# Nanobody edits against a Pseudomonadaceae polyprenyl synthetase

The target is a polyprenyl synthetase from Pseudomonadaceae; the sequence may be one domain of it.

Target sequence: MQVYARAIGLAFQVQDDILDVESDTATLGKRQGADIARDKPTYPALLGLEAAKHYALELRDQALQALSPFDAAAEPLRQLARYIVERRH

Starting nanobody, the first parent: QVQLQQSGGGLVQAGGSLRLSCAASGRGASTYPMGWFRQAPGKEREFVGGILGTSGYATYADSVRGRFTISRDDAKATVYLQMNSLKPEDTAVYYCATSDLFGFGINPEDYDIWGQGTQVTVSS

Folding the sequences together gives this model.
Amino acid sequence: MQVYARAIGLAFQVQDDILDVESDTATLGKRQGADIARDKPTYPALLGLEAAKHYALELRDQALQALSPFDAAAEPLRQLARYIVERRH
Amino acid sequence: QVQLQQSGGGLVQAGGSLRLSCAASGRGASTYPMGWFRQAPGKEREFVGGILGTSGYATYADSVRGRFTISRDDAKATVYLQMNSLKPEDTAVYYCATSDLFGFGINPEDYDIWGQGTQVTVSS
């Protein structure tokens, strides 16, 4: 479970960074200028957008592999892993 | 536990080529991303490039793009750094690195497991 949780956390962060690069619009209700977001290293800025997309998919695959010893009861966790990289928001 | 064993390196003339190898042993080693870093004397470790574990997609620092190529051989659990058109500025100790927590990026702190380092010296 620790492997799953860490892979999911990284996938979530990488996917958020990808969505930010593909959208100039700030998240509703949040301050864009509170911190200097452009000096913060993001996965697309550091690796390139295509590499970041591949990394998110690889993290999904690692999360699914971590669940391979479990049966159908783990299916909601498998669906979450797939959703993270497919989501637009 | 994943372990990394490096090989290759040495002295080469400017304009020459070298291939470095980073062999991983341990469970799941062929599925982990791999990063390459270098450290010249008196400088911090610098990202050279990296390769993803399952897709094989590679990315490079601007200073080496077009000259260096990263590839992997999954059957041998080995990642290669092919260095072409070498310059004296490429002189450094080269390290491969990975993370059993799937970390990947340009910062050395993204990686938990490091190879022992191999010296590359490019003479003018």
């Amino acid at each position: 479970m620790q492997v799953y949780a860490r892979a999911i956390g990284l996938a979530f962060q990488v996917q958020d960074d990808i969505l930010d690069v593909e959208s100039d619009t700030a998240t509703l209700g949040k301050r864009q200028g509170a911190d200097i977001a452009r000096d913060k290293p993001t996965y697309p800025a550091l690796l390139g957008l295509e590499a970041a997309k591949h990394y998110a998919l690889e993290l999904r695959d690692q999360a699914l592999q971590a669940l391979s010893p479990f049966d159908a009861a783990a299916e909601p966790l498998r669906q979450l892993a797939r959703y993270i990289v497919e989501r637009r928001h | 536990q994943v372990q990394l064993q490096q090989s290759g390196g040495g002295l080469v003339q400017a304009g020459g080529s070298l291939r470095l190898s980073c062999a991983a042993s341990g469970r799941g080693a062929s599925t982990y991303p791999m990063g390459w870093f270098r450290q010249a004397p008196g400088k911090e470790r610098e990202f050279v490039g990296g390769i993803l574990g399952t897709s094989g997609y590679a990315t490079y620092a601007d200073s080496v793009r077009g000259r260096f190529t990263i590839s992997r051989d999954d059957a041998k659990a080995t990642v290669y750094l092919q260095m072409n058109s070498l310059k004296p500025e490429d002189t450094a100790v080269y390290y491969c690195a990975t993370s059993d927590l799937f970390g990947f990026g340009i910062n050395p702190e993204d990686y938990d497991i490091w190879g022992q380092g191999t010296q590359v010296t490019v003479s003018s």

Both chains are numbered sequentially as shown. The structures and the binding effects described here are all computed; none has been measured.

## 1. Positions 52 and 106

This candidate pairs two edits, leucine 52 to arginine in CDR2 and isoleucine 106 to tyrosine in CDR3. It is expected to be a weaker binder than the parent, which stays in place. In the parent, Leu52 lies against the target's His54, Tyr55 and Glu58, while Ile106 covers the target's Leu46. The candidate's modelled complex is too uncertain to show what replaces these contacts. A likely factor is the swap of a greasy side chain for a charged one at 52, but the pair cannot be separated.

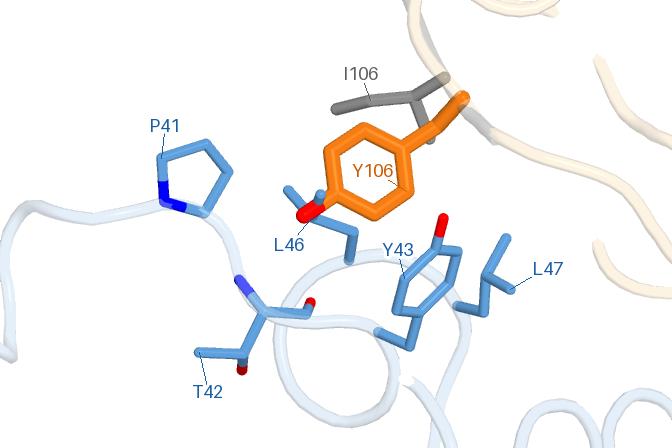
Isoleucine 106 to tyrosine laid onto the earlier design's pose, with the old side chain gray, the new one orange and target residues including Tyr43, Leu46 and Leu47 blue. The close-ups each come from a single predicted structure, whose polar contacts are dashed; the text follows the consensus of the predictions, so the two can differ.

## 2. Positions 33 and 104

The edits are proline 33 to glutamine in CDR1 and phenylalanine 104 to leucine in CDR3. Together they are disfavored by the calculation, and the parent is kept. Pro33 makes only slight contact with the target's Glu58. Phe104 does more: its ring rests on the target's Leu47 and Tyr55, and its backbone hydrogen-bonds to Tyr55. No reliable pose is available for the candidate, so the fate of these contacts is unknown. Losing the aromatic ring at 104 may contribute.

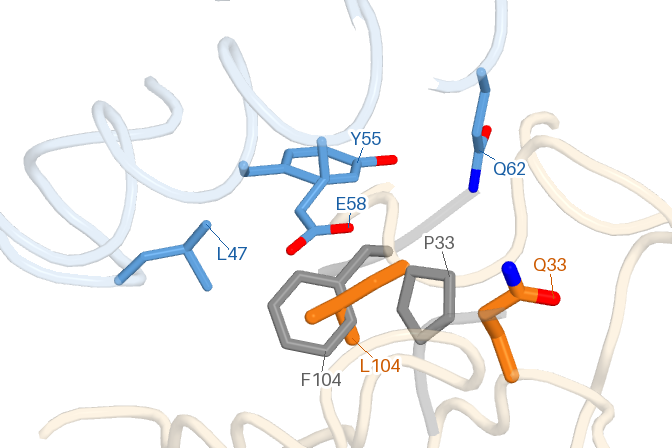
Phenylalanine 104 to leucine and proline 33 to glutamine, near the target's Leu47, Tyr55, Glu58 and Gln62.

## 3. Positions 104 and 106

Here phenylalanine 104 to leucine is joined by isoleucine 106 to glycine, both in CDR3. The predicted effect is negative, so the parent does not change. Phe104 contacts the target's Leu47 and Tyr55, and Ile106 sits on the target's Leu46. The new complex is not predicted with enough confidence to compare contacts. Since glycine has no side chain to cover Leu46, less greasy contact is a plausible cause, though the two edits are not tested apart here.

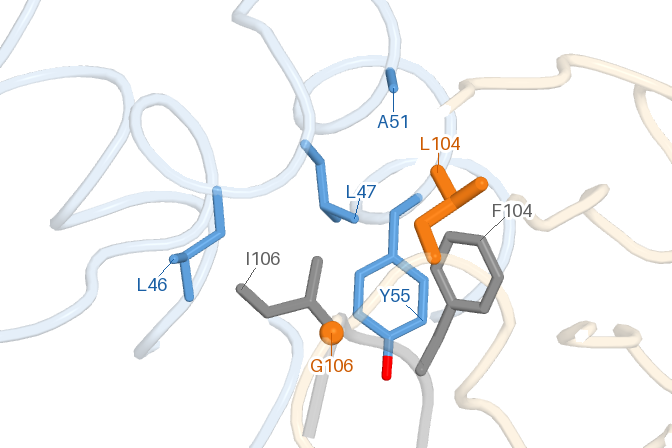
Phenylalanine 104 to leucine and isoleucine 106 to glycine laid onto the earlier design's pose, near the target's Leu46, Leu47, Ala51 and Tyr55.

## 4. Position 54

A single edit in CDR2 takes threonine 54 to leucine. The candidate outperforms the parent in silico and becomes the new parent. Thr54 offers the target a backbone hydrogen bond to Glu58. Leu54 keeps that bond and adds side-chain contact with the target's Glu58, Asp61 and Gln62. Nearby, the binder's Ser55 gains a side-chain hydrogen bond to Glu58, and its Thr59 now touches the target's Ala51. The larger, greasier side chain probably helps by covering more of the target.

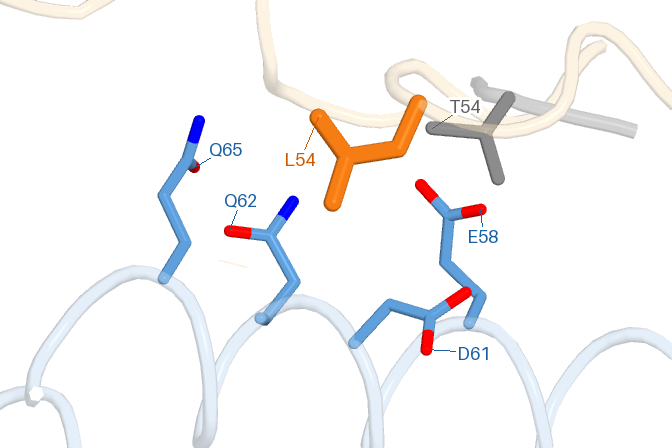
Threonine 54 to leucine, near the target's Glu58, Asp61, Gln62 and Gln65.

## 5. Positions 52 and 57

Two CDR2 edits come together: leucine 52 to isoleucine and tyrosine 57 to isoleucine. The candidate is expected to be a much weaker binder, and the parent with Leu54 remains. In that parent, Leu52 contacts the target's His54, Tyr55 and Glu58, and Tyr57 lies on the target's Ala51 and His54. The candidate's pose is too unsure to read. Isoleucine is as greasy as leucine, so the lost aromatic ring at 57 is one candidate explanation, but the altered shape at 52 could matter too.

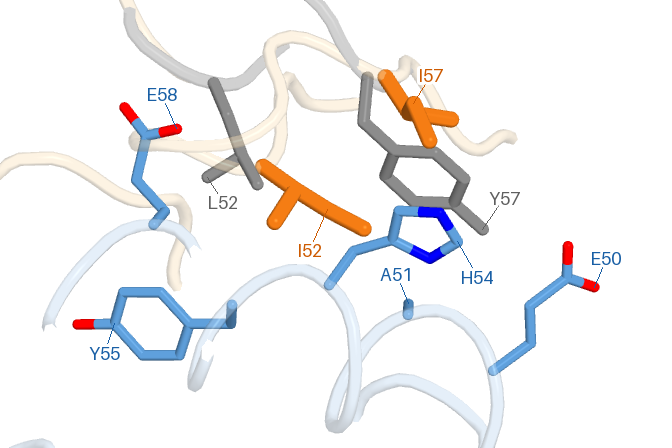
Leucine 52 to isoleucine and tyrosine 57 to isoleucine laid onto the earlier design's pose, near the target's Glu50, Ala51, His54, Tyr55 and Glu58.

## 6. Position 52

The only edit is leucine 52 to lysine. It is predicted to be strongly deleterious, and the parent is retained. Leu52 fills a spot beside the target's His54, Tyr55 and Glu58. What Lys52 does there cannot be said, because the model does not settle on a trustworthy complex. Glu58 might seem to invite a positive charge, yet the prediction suggests that this does not make up for the lost greasy contact.

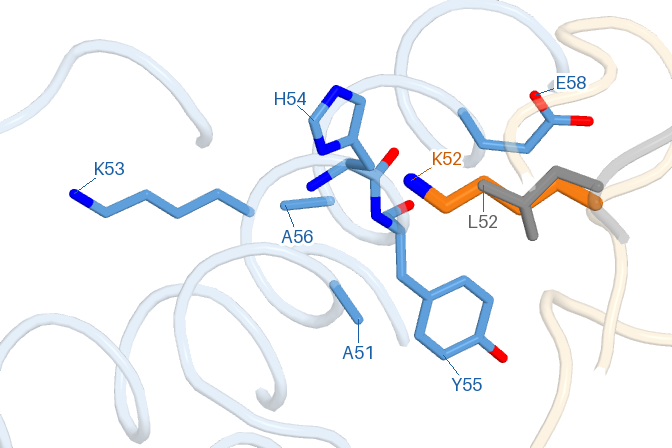
Leucine 52 to lysine laid onto the earlier design's pose, near target residues including His54, Tyr55 and Glu58.

## 7. Positions 103 and 104

In CDR3, glycine 103 to phenylalanine is combined with phenylalanine 104 to isoleucine, which in effect moves the aromatic ring one place along. The candidate underperforms the parent in silico and is not carried forward. Gly103 only grazes the target's Tyr55, whereas Phe103 reaches the target's Tyr43, Leu47 and Tyr55. In exchange, Ile104 keeps just a slight touch on Leu47, and the backbone hydrogen bond from 104 to Tyr55 is gone. The new contacts at 103 apparently do not repay the loss at 104.

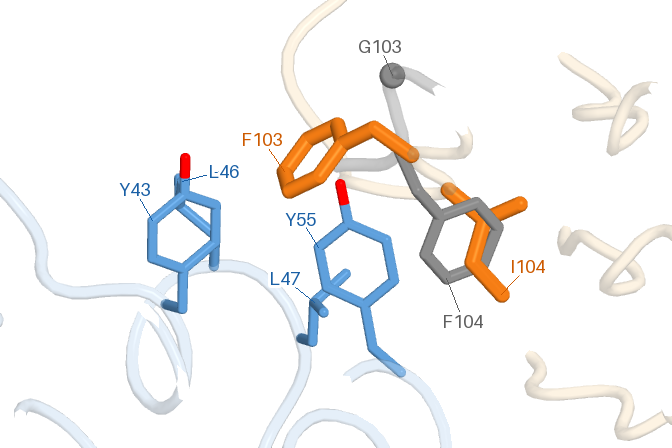
Glycine 103 to phenylalanine and phenylalanine 104 to isoleucine, near the target's Tyr43, Leu46, Leu47 and Tyr55.

## 8. Positions 103 and 106

This candidate carries glycine 103 to arginine and isoleucine 106 to proline, both in CDR3. It is favored by the calculation and becomes the parent. Arg103 makes slight contact with the target's Leu10 and Tyr55, where Gly103 has only Tyr55. Pro106 still covers the target's Leu46, as Ile106 does. Elsewhere, the binder's Thr59 loses its firmer contact with the target's Ala51. These small shifts do not explain the gain, and the credit cannot be divided between the edits.

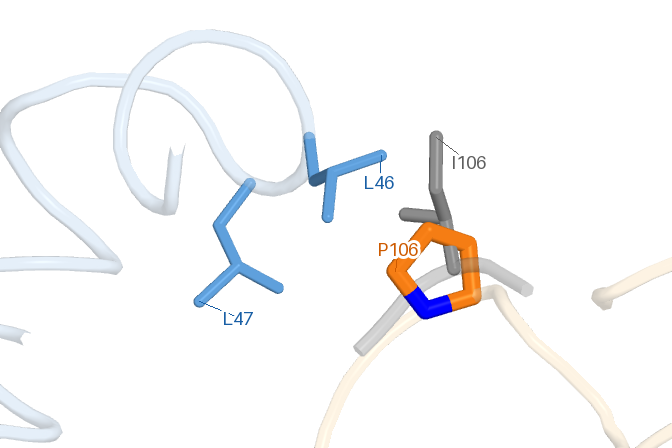
Isoleucine 106 to proline, near the target's Leu46 and Leu47.

## 9. Positions 100 and 102

The edits are aspartate 100 to glutamate and phenylalanine 102 to leucine, again in CDR3. The predicted effect is positive, and the candidate becomes the parent. Asp100 has no lasting contact with the target; Glu100 gains a backbone hydrogen bond to the target's Arg6. Phe102 lies on the target's Val3, Ala7 and Gln62. Leu102 gives up Val3, picks up Leu59, and keeps the other two along with its backbone hydrogen bond to Tyr55. The binder's Arg103 also settles against the target's Leu10. Leucine seems to suit this greasy patch, but the edits arrive together and neither can claim the improvement.

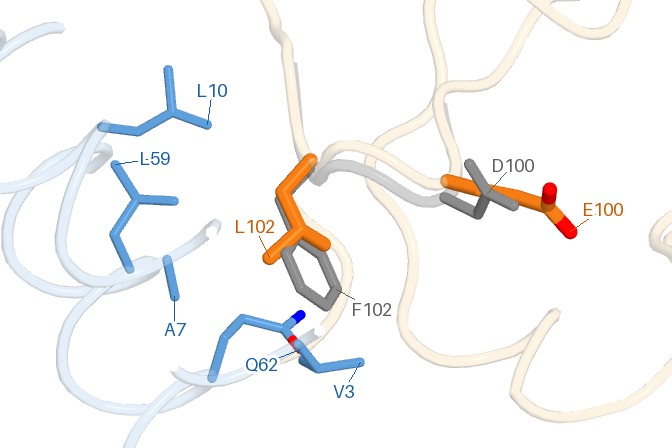
Phenylalanine 102 to leucine and aspartate 100 to glutamate, near the target's Val3, Ala7, Leu10, Leu59 and Gln62.

## 10. Position 101

Leucine 101 to aspartate is the sole edit. It is predicted to be neutral, so the parent stands. Leu101 lies along the target's Arg6. Asp101 keeps that contact and adds a salt bridge to Arg6, an expected match of opposite charges. At the same time, the backbone hydrogen bond from the binder's Glu100 to Arg6 disappears. The gain and the loss may roughly cancel.

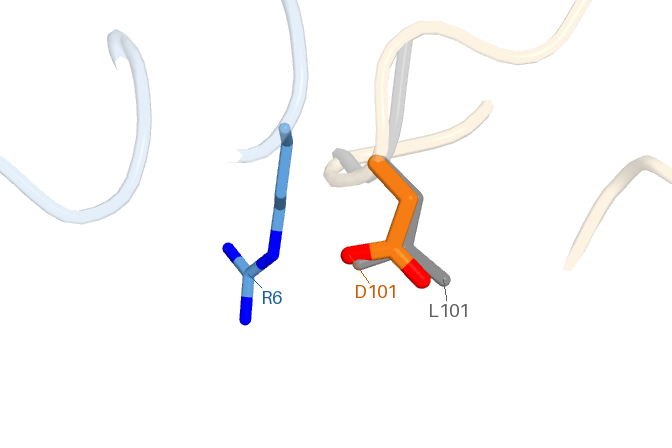
Leucine 101 to aspartate, near the target's Arg6.

## 11. Position 101 again

The edit is now leucine 101 to glutamate, made in the same parent. The calculation sees no real difference in binding, and nothing is carried forward. Glu101, like aspartate, stays on the target's Arg6 and forms a salt bridge with it, while Glu100 again loses its backbone hydrogen bond to that residue. One more carbon in the acidic side chain changes neither the contacts listed nor the predicted result, and the same trade-off may apply.

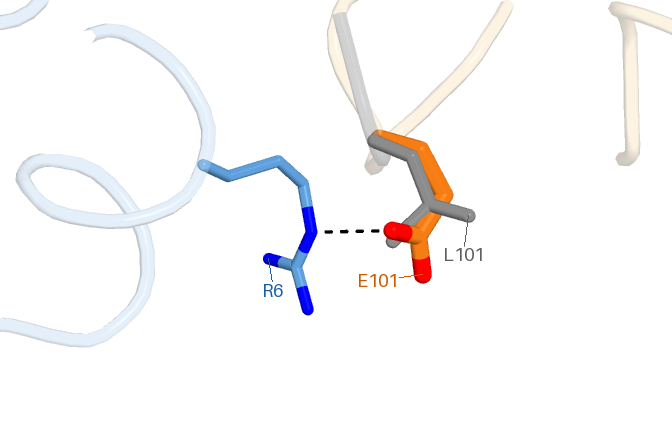
Leucine 101 to glutamate, near the target's Arg6.

## 12. Position 57

Tyrosine 57 to leucine is tested alone. The candidate is expected to be a weaker binder, and the parent is kept. Both Tyr57 and Leu57 rest on the target's Ala51 and His54, so the list of neighbors at this position does not change. Glu100 loses its backbone hydrogen bond to the target's Arg6, but the neutral edits at 101 show the same loss. The missing aromatic ring is the likelier reason.

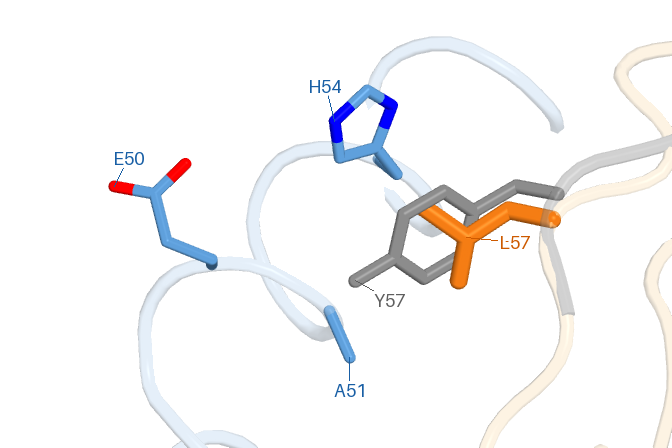
Tyrosine 57 to leucine, near the target's Glu50, Ala51 and His54.

## 13. Position 54 revisited

The edit is leucine 54 to asparagine. It is disfavored by the calculation, leaving the parent as it was. Asn54 keeps the backbone hydrogen bond to the target's Glu58 and some contact with that residue, but loses Asp61 and Gln62. The binder's Ser55 drops its side-chain hydrogen bond to Glu58, and Glu100 its backbone bond to Arg6. Tyr57 gains contact with the target's Glu50. A smaller, polar side chain probably covers this patch less well than leucine.

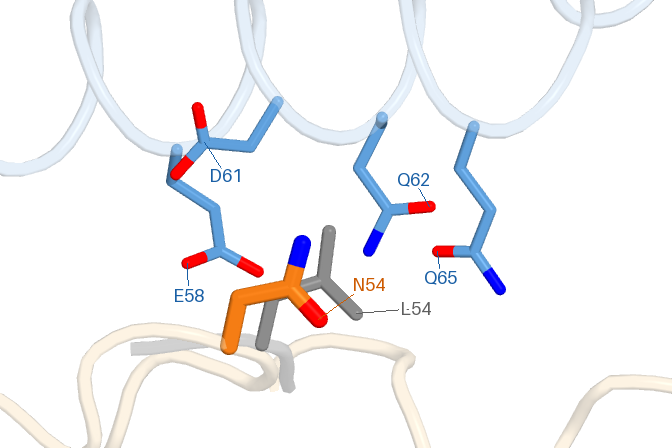
Leucine 54 to asparagine, near the target's Glu58, Asp61, Gln62 and Gln65.

## 14. Position 54 with a branched side chain

Leucine 54 to isoleucine is the one edit. Its predicted effect is close to nil, and the parent does not change. Ile54 reproduces every contact of Leu54: the backbone hydrogen bond to the target's Glu58 and the packing against Glu58, Asp61 and Gln62. The binder's Arg103 does lose its contact with the target's Leu10. Similar size and greasiness would account for the near-equal result.

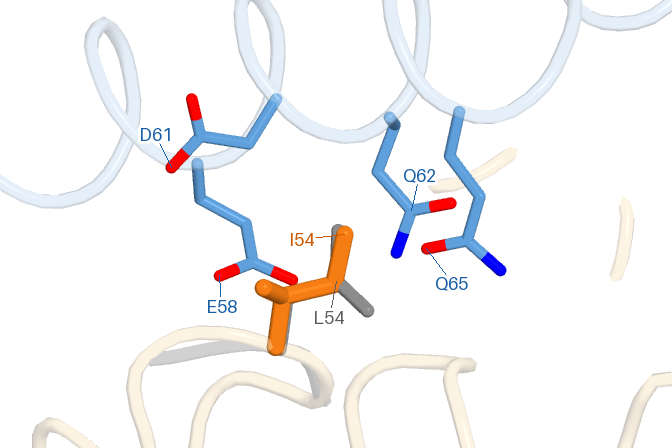
Leucine 54 to isoleucine, near the target's Glu58, Asp61, Gln62 and Gln65.

## 15. Positions 59 and 101

Threonine 59 to isoleucine in CDR2 accompanies leucine 101 to aspartate in CDR3. The pair is predicted to be neutral, and the parent remains. Thr59 and Ile59 alike only brush the target's Leu47 and Ala51. Asp101 stays against the target's Arg6, this time without a salt bridge. With so little changed in the contacts, a flat result is unsurprising.

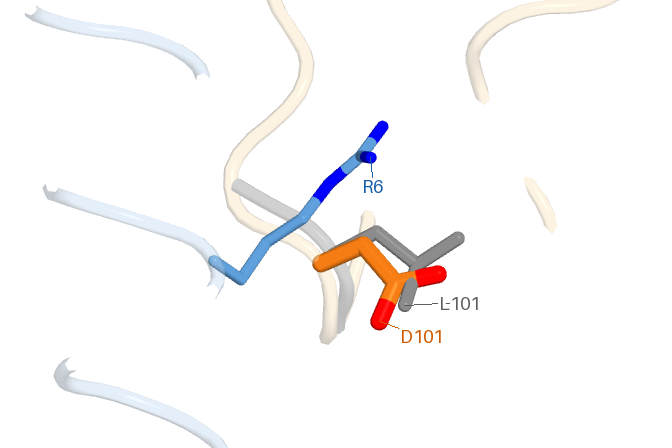
Leucine 101 to aspartate, near the target's Arg6.

## 16. Positions 101 and 107

Leucine 101 to aspartate appears with asparagine 107 to serine, also in CDR3. The candidate performs on a par with the parent in silico and does not replace it. Asp101 forms the salt bridge to the target's Arg6, and Glu100 loses its backbone hydrogen bond there. Neither Asn107 nor Ser107 holds a lasting contact with the target, which fits the lack of any visible effect.

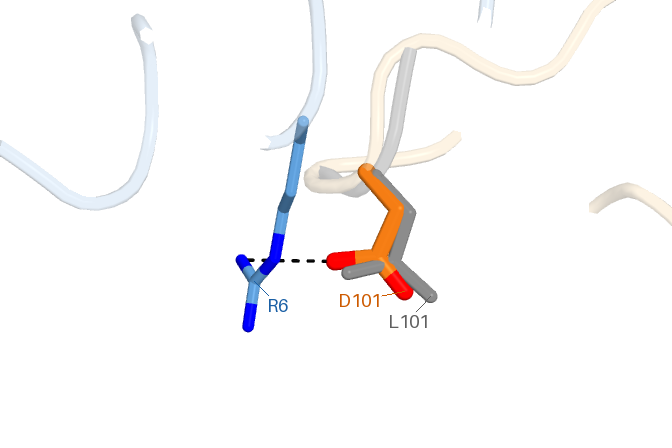
Leucine 101 to aspartate, near the target's Arg6.

## 17. Positions 102 and 104

The two CDR3 edits are leucine 102 to threonine and phenylalanine 104 to leucine. They are strongly disfavored by the calculation, and the parent is retained. Thr102 gains a side-chain hydrogen bond to the target's Gln62 and keeps the backbone bond to Tyr55, but leaves Ala7 and Leu59. Leu104 still has Tyr55, by backbone bond and side-chain contact, but no longer reaches Leu47. Glu100's bond to Arg6 also goes. The shared loss of greasy contact likely outweighs the one new hydrogen bond.

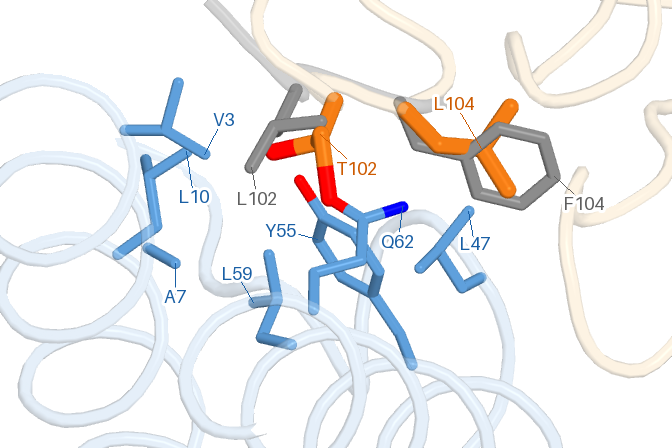
Leucine 102 to threonine and phenylalanine 104 to leucine, near target residues including Ala7, Leu47, Tyr55, Leu59 and Gln62.

## 18. Positions 32 and 101

Tyrosine 32 to lysine in CDR1 is paired with leucine 101 to aspartate. The predicted effect is negligible, so the parent holds. Tyr32 has no stable partner on the target, and Lys32 just grazes Gln62. Asp101 again gains a salt bridge to the target's Arg6 as Glu100 loses its backbone bond to the same residue. Position 32 seems too marginal to the interface to shift the balance.

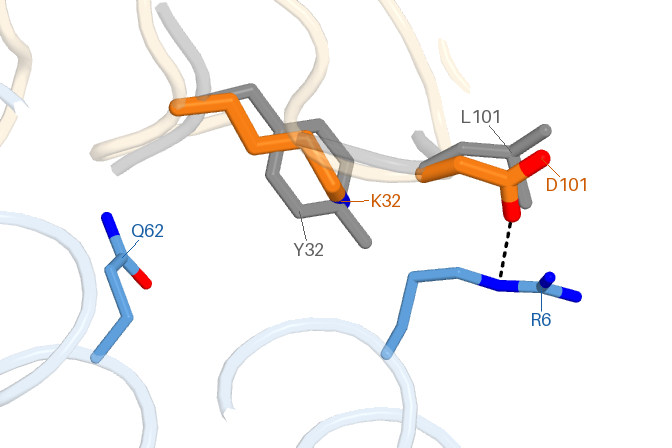
Leucine 101 to aspartate and tyrosine 32 to lysine, near the target's Arg6 and Gln62.

## 19. Positions 52 and 106 again

This candidate joins leucine 52 to histidine with proline 106 to glycine. It is expected to be a much weaker binder, and the parent is unchanged. His52 keeps the target's Tyr55 and Glu58 but loses His54. Gly106 has no steady contact, so the target's Leu46 is left without its partner there. Glu100's backbone bond to Arg6 is lost as well. Reduced greasy contact at both positions is a reasonable explanation, with the shares unknown.

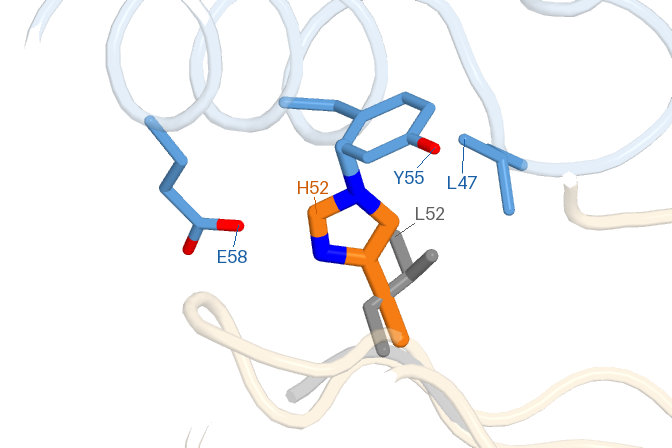
Leucine 52 to histidine, with the old binder laid onto the new pose, near the target's Leu47, Tyr55 and Glu58.

## The best design

The last parent is the best design overall. It differs from the start by threonine 54 to leucine, aspartate 100 to glutamate, phenylalanine 102 to leucine, glycine 103 to arginine and isoleucine 106 to proline. It is predicted to be a far stronger binder than the starting nanobody, with a confidently modelled interface.

Final nanobody: QVQLQQSGGGLVQAGGSLRLSCAASGRGASTYPMGWFRQAPGKEREFVGGILGLSGYATYADSVRGRFTISRDDAKATVYLQMNSLKPEDTAVYYCATSELLRFGPNPEDYDIWGQGTQVTVSS

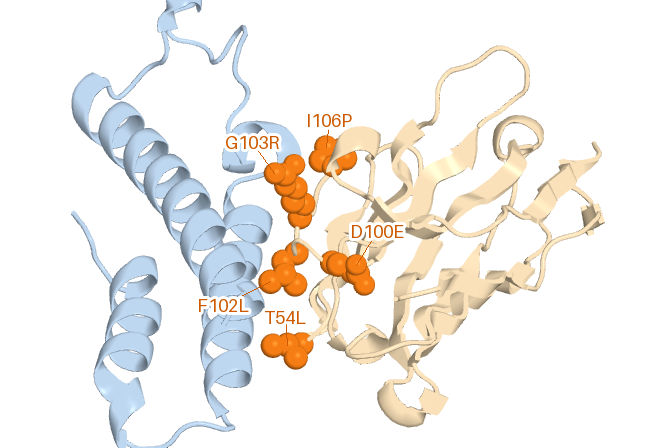
The whole final complex, with the target pale blue, the binder pale orange and the side chains that differ from the start shown as orange spheres.

## What this target wants from a binder

The predictions favor a binder that lays greasy and aromatic side chains from CDR2 and CDR3 across the target's helices. In CDR2, position 52 calls for leucine: lysine alone is strongly disfavored, and arginine, isoleucine and histidine all appear in losing pairs. Position 54 wants a mid-sized greasy side chain against the target's Glu58, Asp61 and Gln62. Leucine and isoleucine look equivalent there, with threonine and asparagine behind. Position 57 favors tyrosine over leucine, even where the same target residues are touched.

In CDR3, phenylalanine 104 looks worth keeping beside the target's Leu47 and Tyr55. Every candidate that replaces it is predicted to be weaker, though always with a second edit present. Leucine at 102 suits the patch around the target's Ala7, Leu59 and Gln62, and threonine there belongs to a strongly disfavored pair. Proline at 106 keeps the target's Leu46 covered, whereas glycine appears only in losing pairs. The benefits of Glu100, Leu102, Arg103 and Pro106 come from paired edits, so their separate worth is unproven.

Position 101 is tolerant: leucine, aspartate and glutamate come out alike beside the target's Arg6, so a new salt bridge is no guarantee of a gain. What the predictions advise against is putting charge at 52, shrinking or polarizing the greasy contacts, and giving up the aromatic ring at 57.